Student: Which surface of the target does this binder cover? The target is a DUF4397 domain-containing protein from Bacteroidota, paired with a 63-residue minibinder.

Target sequence: MSNSINVTKCDNELILIAYQWGASFELARILSGNYNSLDVTLDIEAGAYQGGVIVNGVNHPIPPSTHYLYLQPGEYTLVAIGIDWGGPQEFSFTFNGETYALPQNKNPTPDSGVVWTPSPISFTIPAS

Starting binder: MTQEEIVAFAASLFLELANDPNVKTDEEFLRHADALKKKIGGKDGEEFYLVFEEFLYRVMGRR

Structure prediction before any mutation:
């Protein structure tokens, strides 16, 4: 059971952050528009944090990809922030097989800006 | 409070303020966060403010 995130929808900007008491670790910033169906995998390994990943698909499709991220062993809280620049809003990812998605709504409120902050997800990076 | 509860509360406040037409500047965002930091108090209040400030800076691209 590895800590793995698979991002499948992003319209327009998804920010993924791991929080630990007194510290935060950006894992990913994913940008897309017309090419909002994705297969971007983030595998979180035990190790020293070496920065997050920026994946930019605004002007071209993002090919399926896997990115390796590192966090020291410990307890973390995953936060996702979905940002819409106007128009359609679509966000979906799985975390360790569980699906988190912005519900489709014919009258979304808000209809731009920060539109999605799903419930935070606790997770553990085990000591090796 | 647990870290998860603190993060959820900070995210909820940030979403509310980001959609309030009367809240426009970083200082206005942080004023609301500071008020709640003081109501929460202690270690939990300090963590709440740190999390909220990180939301603001990452979303708005500011320090």
């Amino acid at each position: 059971m590895s800590n793995s995130i698979n991002v499948t929808k992003c319209d327009n900007e998804l920010i993924l952050i791991a929080y630990q008491w007194g510290a935060s670790f950006e894992l990913a910033r994913i940008l897309s528009g017309n090419y909002n169906s994705l297969d971007v995998t983030l595998d979180i390994e035990a190790g020293a944090y070496q920065g997050g990943v920026i994946v930019n698909g605004v002007n071209h499709p993002i090919p399926p990809s896997t990115h390796y991220l590192y966090l020291q062993p410990g307890e973390y809280t995953l936060v996702a922030i979905g940002i819409d620049w106007g128009g359609p809003q679509e966000f979906s990812f799985t975390f360790n097989g569980e699906t988190y998605a912005l519900p489709q709504n014919k009258n979304p409120t808000p209809d731009s800006g920060v539109v999605w902050t799903p419930s935070p997800i606790s997770f553990t990076i085990p000591a090796s | 409070m647990t870290q998860e509860e603190i993060v959820a509360f900070a995210a909820s406040l940030f979403l509310e303020l980001a959609n309030d037409p009367n809240v426009k500047t970083d200082e206005e965002f942080l004023r609301h966060a500071d008020a709640l930091k003081k109501k929460i108090g202690g270690k939990d209040g300090e963590e709440f403010y740190l999390v909220f400030e990180e939301f603001l800076y990452r979303v708005m691209g500011r320090r």

Tutor: It covers a largely hydrophobic face of strands and adjoining loops, using its first and third helices. All structures and binding changes here come from computational prediction, not laboratory measurement.

Student: Round 1 applies V7N/V51H to the starting design. What happens?

Tutor: It ranks worse. The binder's Val7, in helix 1, rests against the target's Tyr19, Thr77, Val79 and Pro120, and Val51, in helix 3, also meets Tyr19. Polar replacements may suit this patch poorly, but the variant has no reliable pose to inspect.

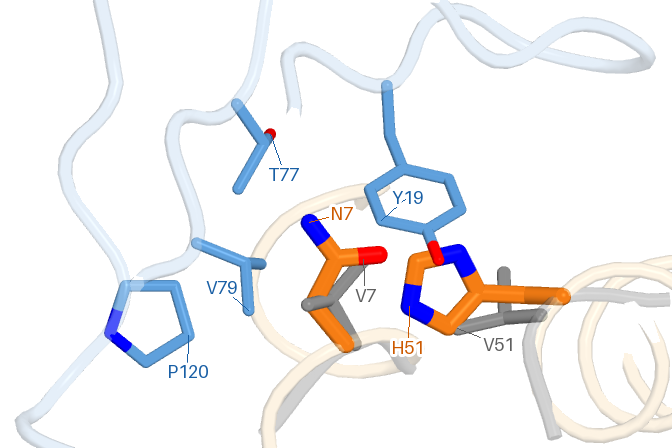
V7N/V51H laid onto the earlier pose near Tyr19, Thr77, Val79 and Pro120, with old side chains gray, new ones orange and target residues blue. Dashes in these pictures mark polar contacts in a single prediction; only those that persist from model to model count as bonds in the text.

Student: What about V7W/E54H in round 2?

Tutor: Predicted binding is far weaker. The binder's Glu54 lies against the target's Tyr19 and hydrogen-bonds to Ser24. Histidine might disrupt that, or tryptophan might overcrowd Val7's site, but the variant cannot be placed with confidence.

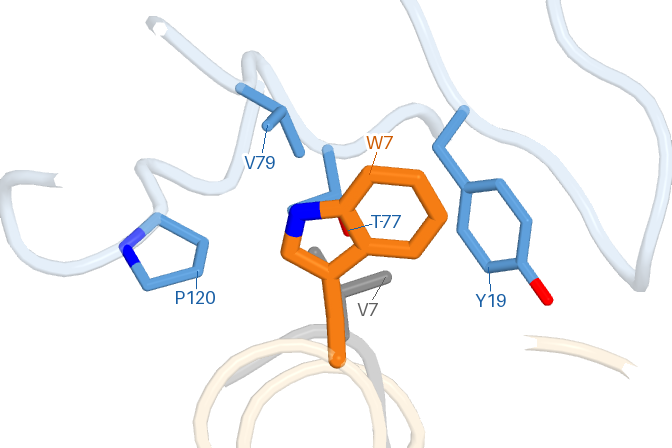
V7W beside the target's Tyr19, Thr77, Val79 and Pro120.

Student: And E4Q/V7M in round 3?

Tutor: It ranks about the same. Gln4 keeps Glu4's hydrogen bond to the target's Ser122 and adds contact with Pro120, including a backbone hydrogen bond. Met7 touches the same residues as valine. The starting design remains the current lead.

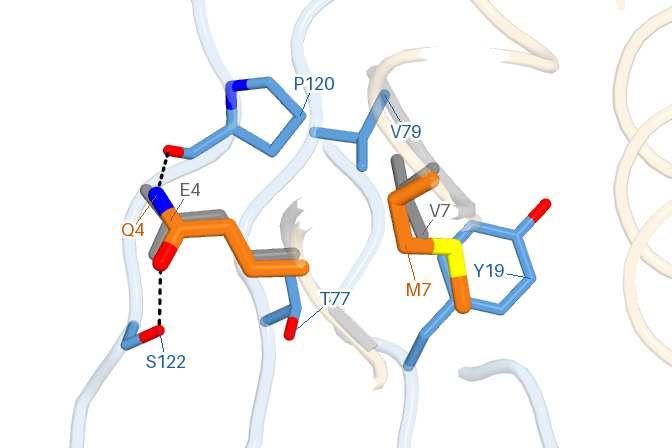
E4Q/V7M with the target's Tyr19, Thr77, Val79, Pro120 and Ser122.

Student: How does A18F fare in round 4?

Tutor: Predicted binding is essentially unchanged. Ala18, in helix 1, only grazes the target's Val114, while phenylalanine lies against both Gly113 and Val114. The extra contact brings no evident benefit, and the substitution is dropped.

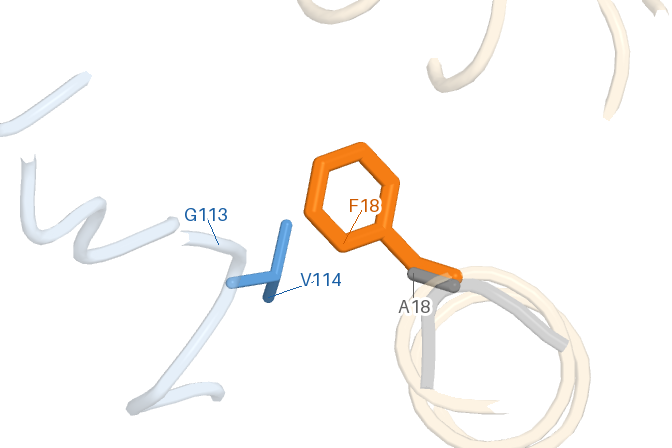
A18F near the target's Gly113 and Val114.

Student: What does E54D do in round 5?

Tutor: It ranks far better and becomes the current lead. Asp54 keeps the contact with the target's Tyr19 and the hydrogen bond to Ser24, and now hydrogen-bonds to Tyr19 too. Being one carbon shorter, it probably positions its carboxylate for both partners with less flexibility to lose. Elsewhere, the binder's Arg58 settles against the target's Glu26, and its Arg62 meets the target's Arg29 despite their like charges.

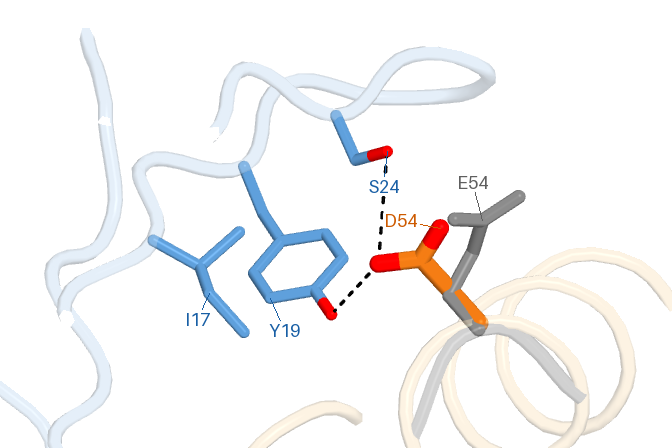
E54D with the target's Ile17, Tyr19 and Ser24.

Student: Round 6 brings A18S/F55M. How does it compare?

Tutor: The pair is predicted to boost binding, and both are carried forward. Ser18 touches the target's Val114, as alanine does in the Asp54 design, and Met55 keeps phenylalanine's partners, Tyr19, Val79 and Ile81. The binder's Val59 gains contact with Val114, while its Arg62 stops resting on Arg29. Flexible methionine may fit the strands more comfortably, but this round cannot separate the substitutions.

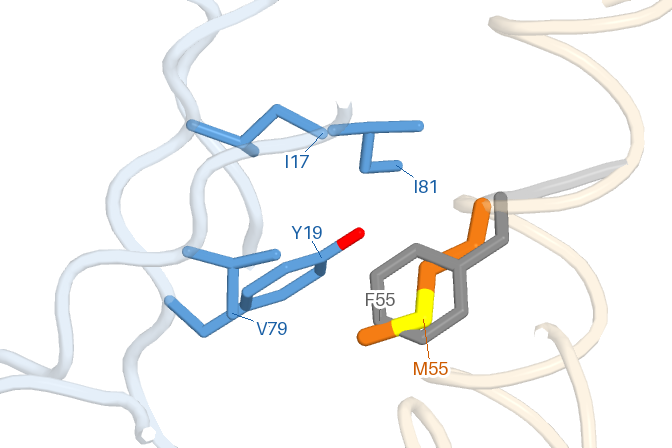
F55M among the target's Ile17, Tyr19, Val79 and Ile81.

Student: And round 7, V7I/E47Y?

Tutor: It ranks worse. Ile7 retains valine's contacts. Tyr47, in helix 3, still leans on the target's Trp21, but trades Glu47's hydrogen bond to the Gly22 backbone for one to the Gln20 backbone. Either that trade or isoleucine's extra bulk could be responsible.

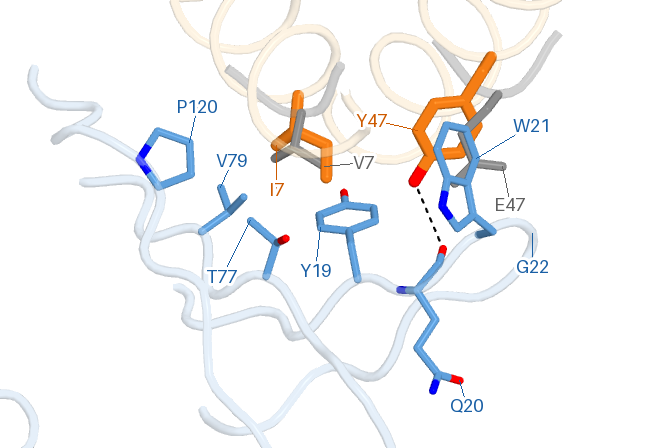
V7I/E47Y with the target's Tyr19, Gln20, Trp21, Gly22, Thr77, Val79 and Pro120.

Student: What comes of F14L in round 8?

Tutor: Predicted binding is stronger, so Leu14 joins the current lead. Phenylalanine at this helix 1 position contacts the target's Val114, whereas leucine also reaches Ile81. The binder's Val7 and Ala11 gain contact with the target's Val79 and Thr117 respectively, while its Asn19 leaves Pro110. The smaller hydrophobic side chain may let the helix seat more snugly.

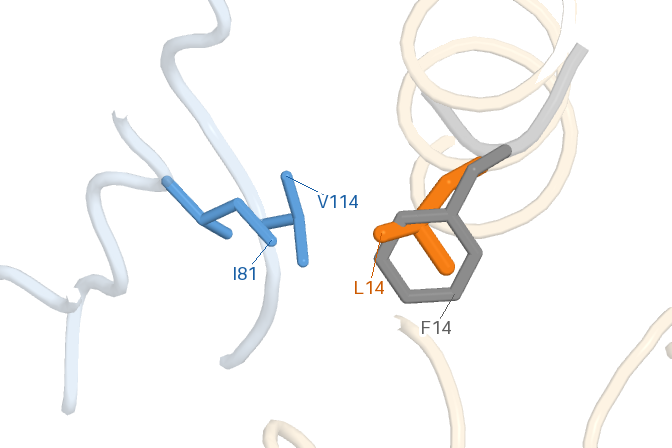
F14L beside the target's Ile81 and Val114.

Student: How about A11S in round 9?

Tutor: The ranking hardly moves. Serine keeps alanine's contact with the target's Thr117 and adds a backbone hydrogen bond to it. The cost of taking a polar group out of water may offset the gain. Ala11 stays.

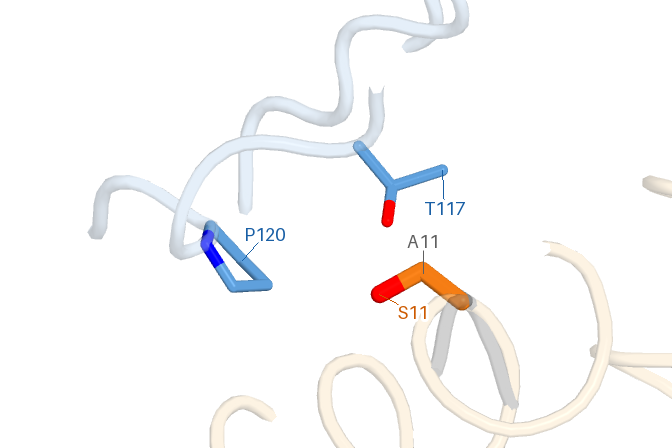
A11S near the target's Thr117 and Pro120.

Student: And K43V in round 10?

Tutor: It ranks level with the current lead and is not kept. Lysine and valine both lie against the target's Trp21 from helix 3, suggesting that this contact needs no positive charge.

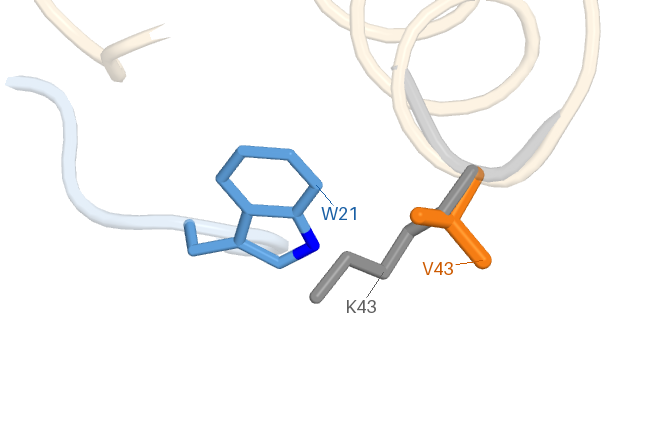
K43V beside the target's Trp21.

Student: Round 11 tries V51W/V59Y. What is the result?

Tutor: The pair is predicted to diminish binding. Trp51 keeps the target's Tyr19 and adds Trp21. Val59 touches the target's Ile81, Ile83 and Val114, and tyrosine there loses Ile81 while picking up Gly113. Large rings may fit poorly beneath helix 3, though neither can be blamed alone.

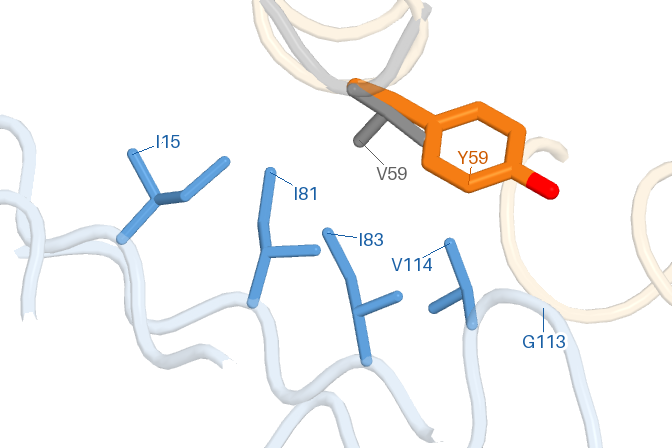
V59Y with the target's Ile15, Ile81, Ile83, Gly113 and Val114.

Student: What about N19V in round 12?

Tutor: Predicted binding stays much the same. The binder's Asn19 only brushes the target's Val114, and valine makes no lasting contact, so little seems to be at stake. Asparagine remains.

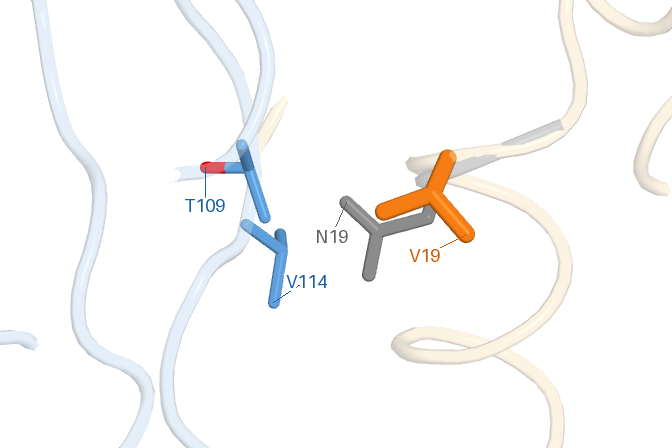
N19V with the target's Thr109 and Val114.

Student: How does E4H/R58N do in round 13?

Tutor: It ranks worse. Arg58, in helix 3, forms a salt bridge with the target's Glu26 and a hydrogen bond to Ser24. Asparagine loses both, although it keeps the contacts with Ile17 and Arg29 and adds a hydrogen bond to the latter. His4 exchanges the bond to the target's Ser122 for one to the Pro120 backbone. Losing arginine's reach and charge is a plausible cause, but it is not isolated.

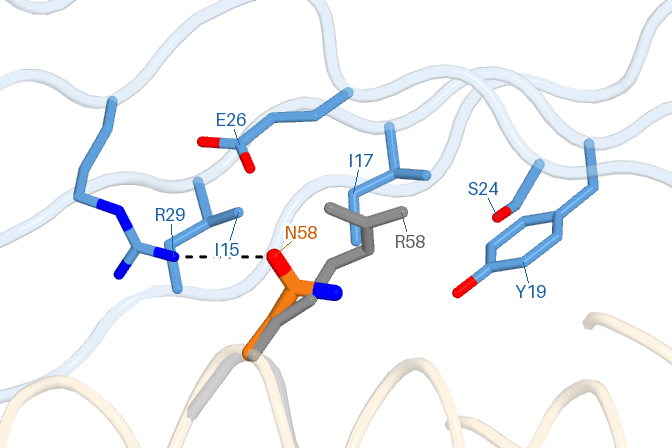
R58N with the target's Ile15, Ile17, Tyr19, Ser24, Glu26 and Arg29.

Student: And E47D/D54M in round 14?

Tutor: Predicted binding is weaker. The shorter Asp47 loses the hydrogen bond to the target's Gly22 and scarcely reaches Trp21. Met54 touches the target's Ile17 and Ser24, but lacks aspartate's hydrogen bonds to Tyr19 and Ser24. Either loss could matter.

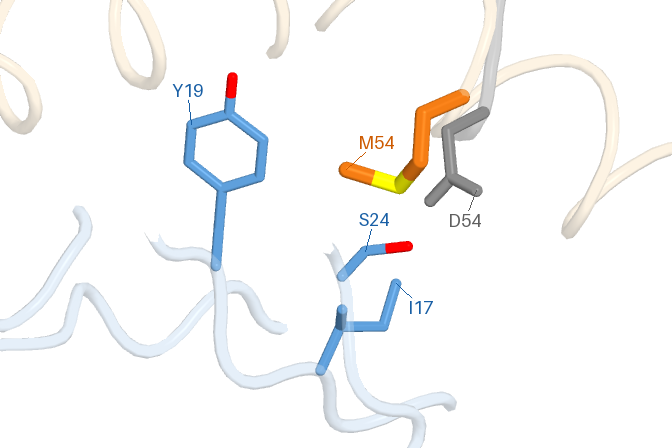
D54M beside the target's Ile17, Tyr19 and Ser24.

Student: What does M55F do in round 15?

Tutor: It ranks worse. Phenylalanine keeps the target's Val79 and Ile81 but touches Ile17 in place of Tyr19, and the binder's Asp54 loses both its packing and its hydrogen bond with Tyr19. This single reversal supports methionine in the current lead, perhaps because it accommodates that neighboring bond. Context matters, since Phe55 and the bond coexist in round 5.

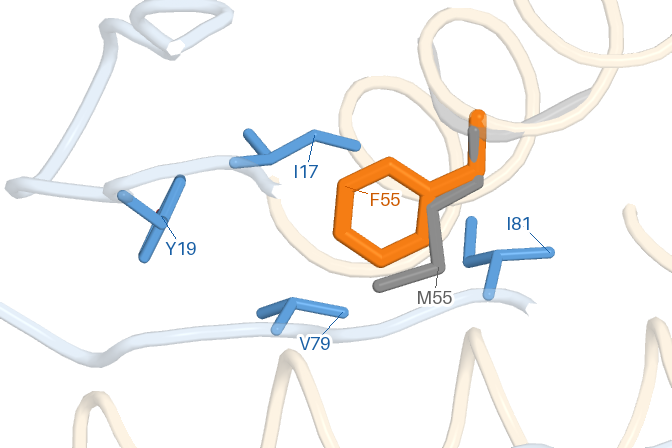
M55F among the target's Ile17, Tyr19, Val79 and Ile81.

Student: And N19R in round 16?

Tutor: There is no appreciable change in rank. Arginine skims the target's Val115 much as asparagine skims Val114, consistent with a position at the rim. It is not kept.

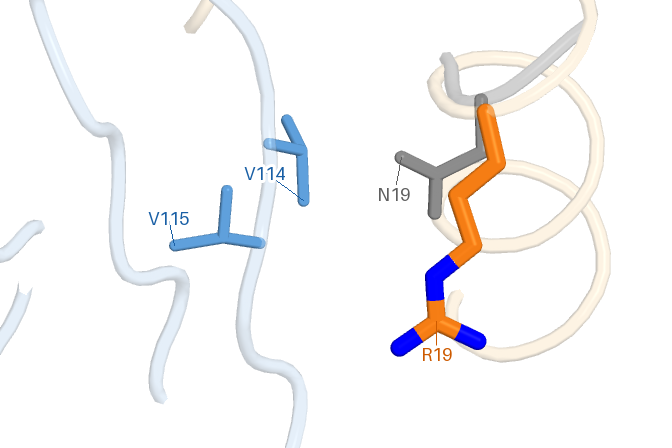
N19R near the target's Val114 and Val115.

Student: Which design ranks best overall?

Tutor: The one from round 8, carrying F14L/A18S/E54D/F55M. It ranks far better than the start, with a confidently predicted interface.

Its sequence: MTQEEIVAFAASLLLELSNDPNVKTDEEFLRHADALKKKIGGKDGEEFYLVFEDMLYRVMGRR

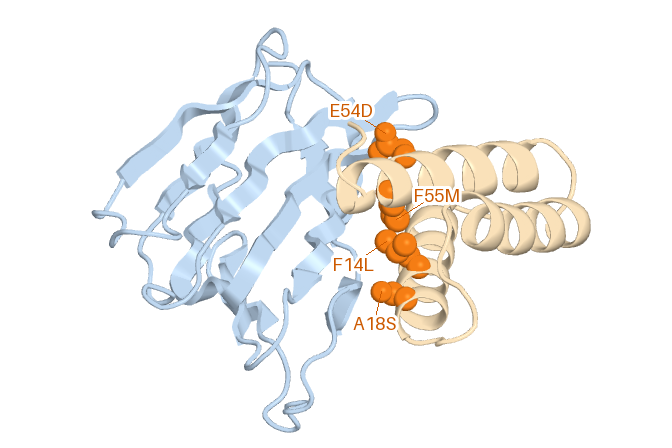
The whole final complex, with the target pale blue, the binder pale orange and side chains that differ from the start as orange spheres.

Student: So what does this target want from a binder?

Tutor: The predictions favor moderately sized hydrophobic side chains over the strands: Val7 and Leu14 from helix 1, and Val51, Met55 and Val59 from helix 3. Together they cover the target's Tyr19, Val79, Ile81, Ile83, Val114 and Pro120.

Beside these, they favor polar groups with suitable reach. The clearest is Asp54, bonding to the target's Tyr19 and Ser24. The binder's Glu47, by Trp21 and Gly22, and its Arg58, paired with Glu26, also look worth keeping, though the evidence for them and for the valines comes from paired substitutions. Binder positions 11, 18, 19 and 43 tolerate the alternatives tried.

The predictions argue against phenylalanine at 14 or 55. Less certainly, they disfavor polar residues or large rings at 7 and 51, tyrosine at 59, and replacements that give up the polar contacts at 47, 54 and 58.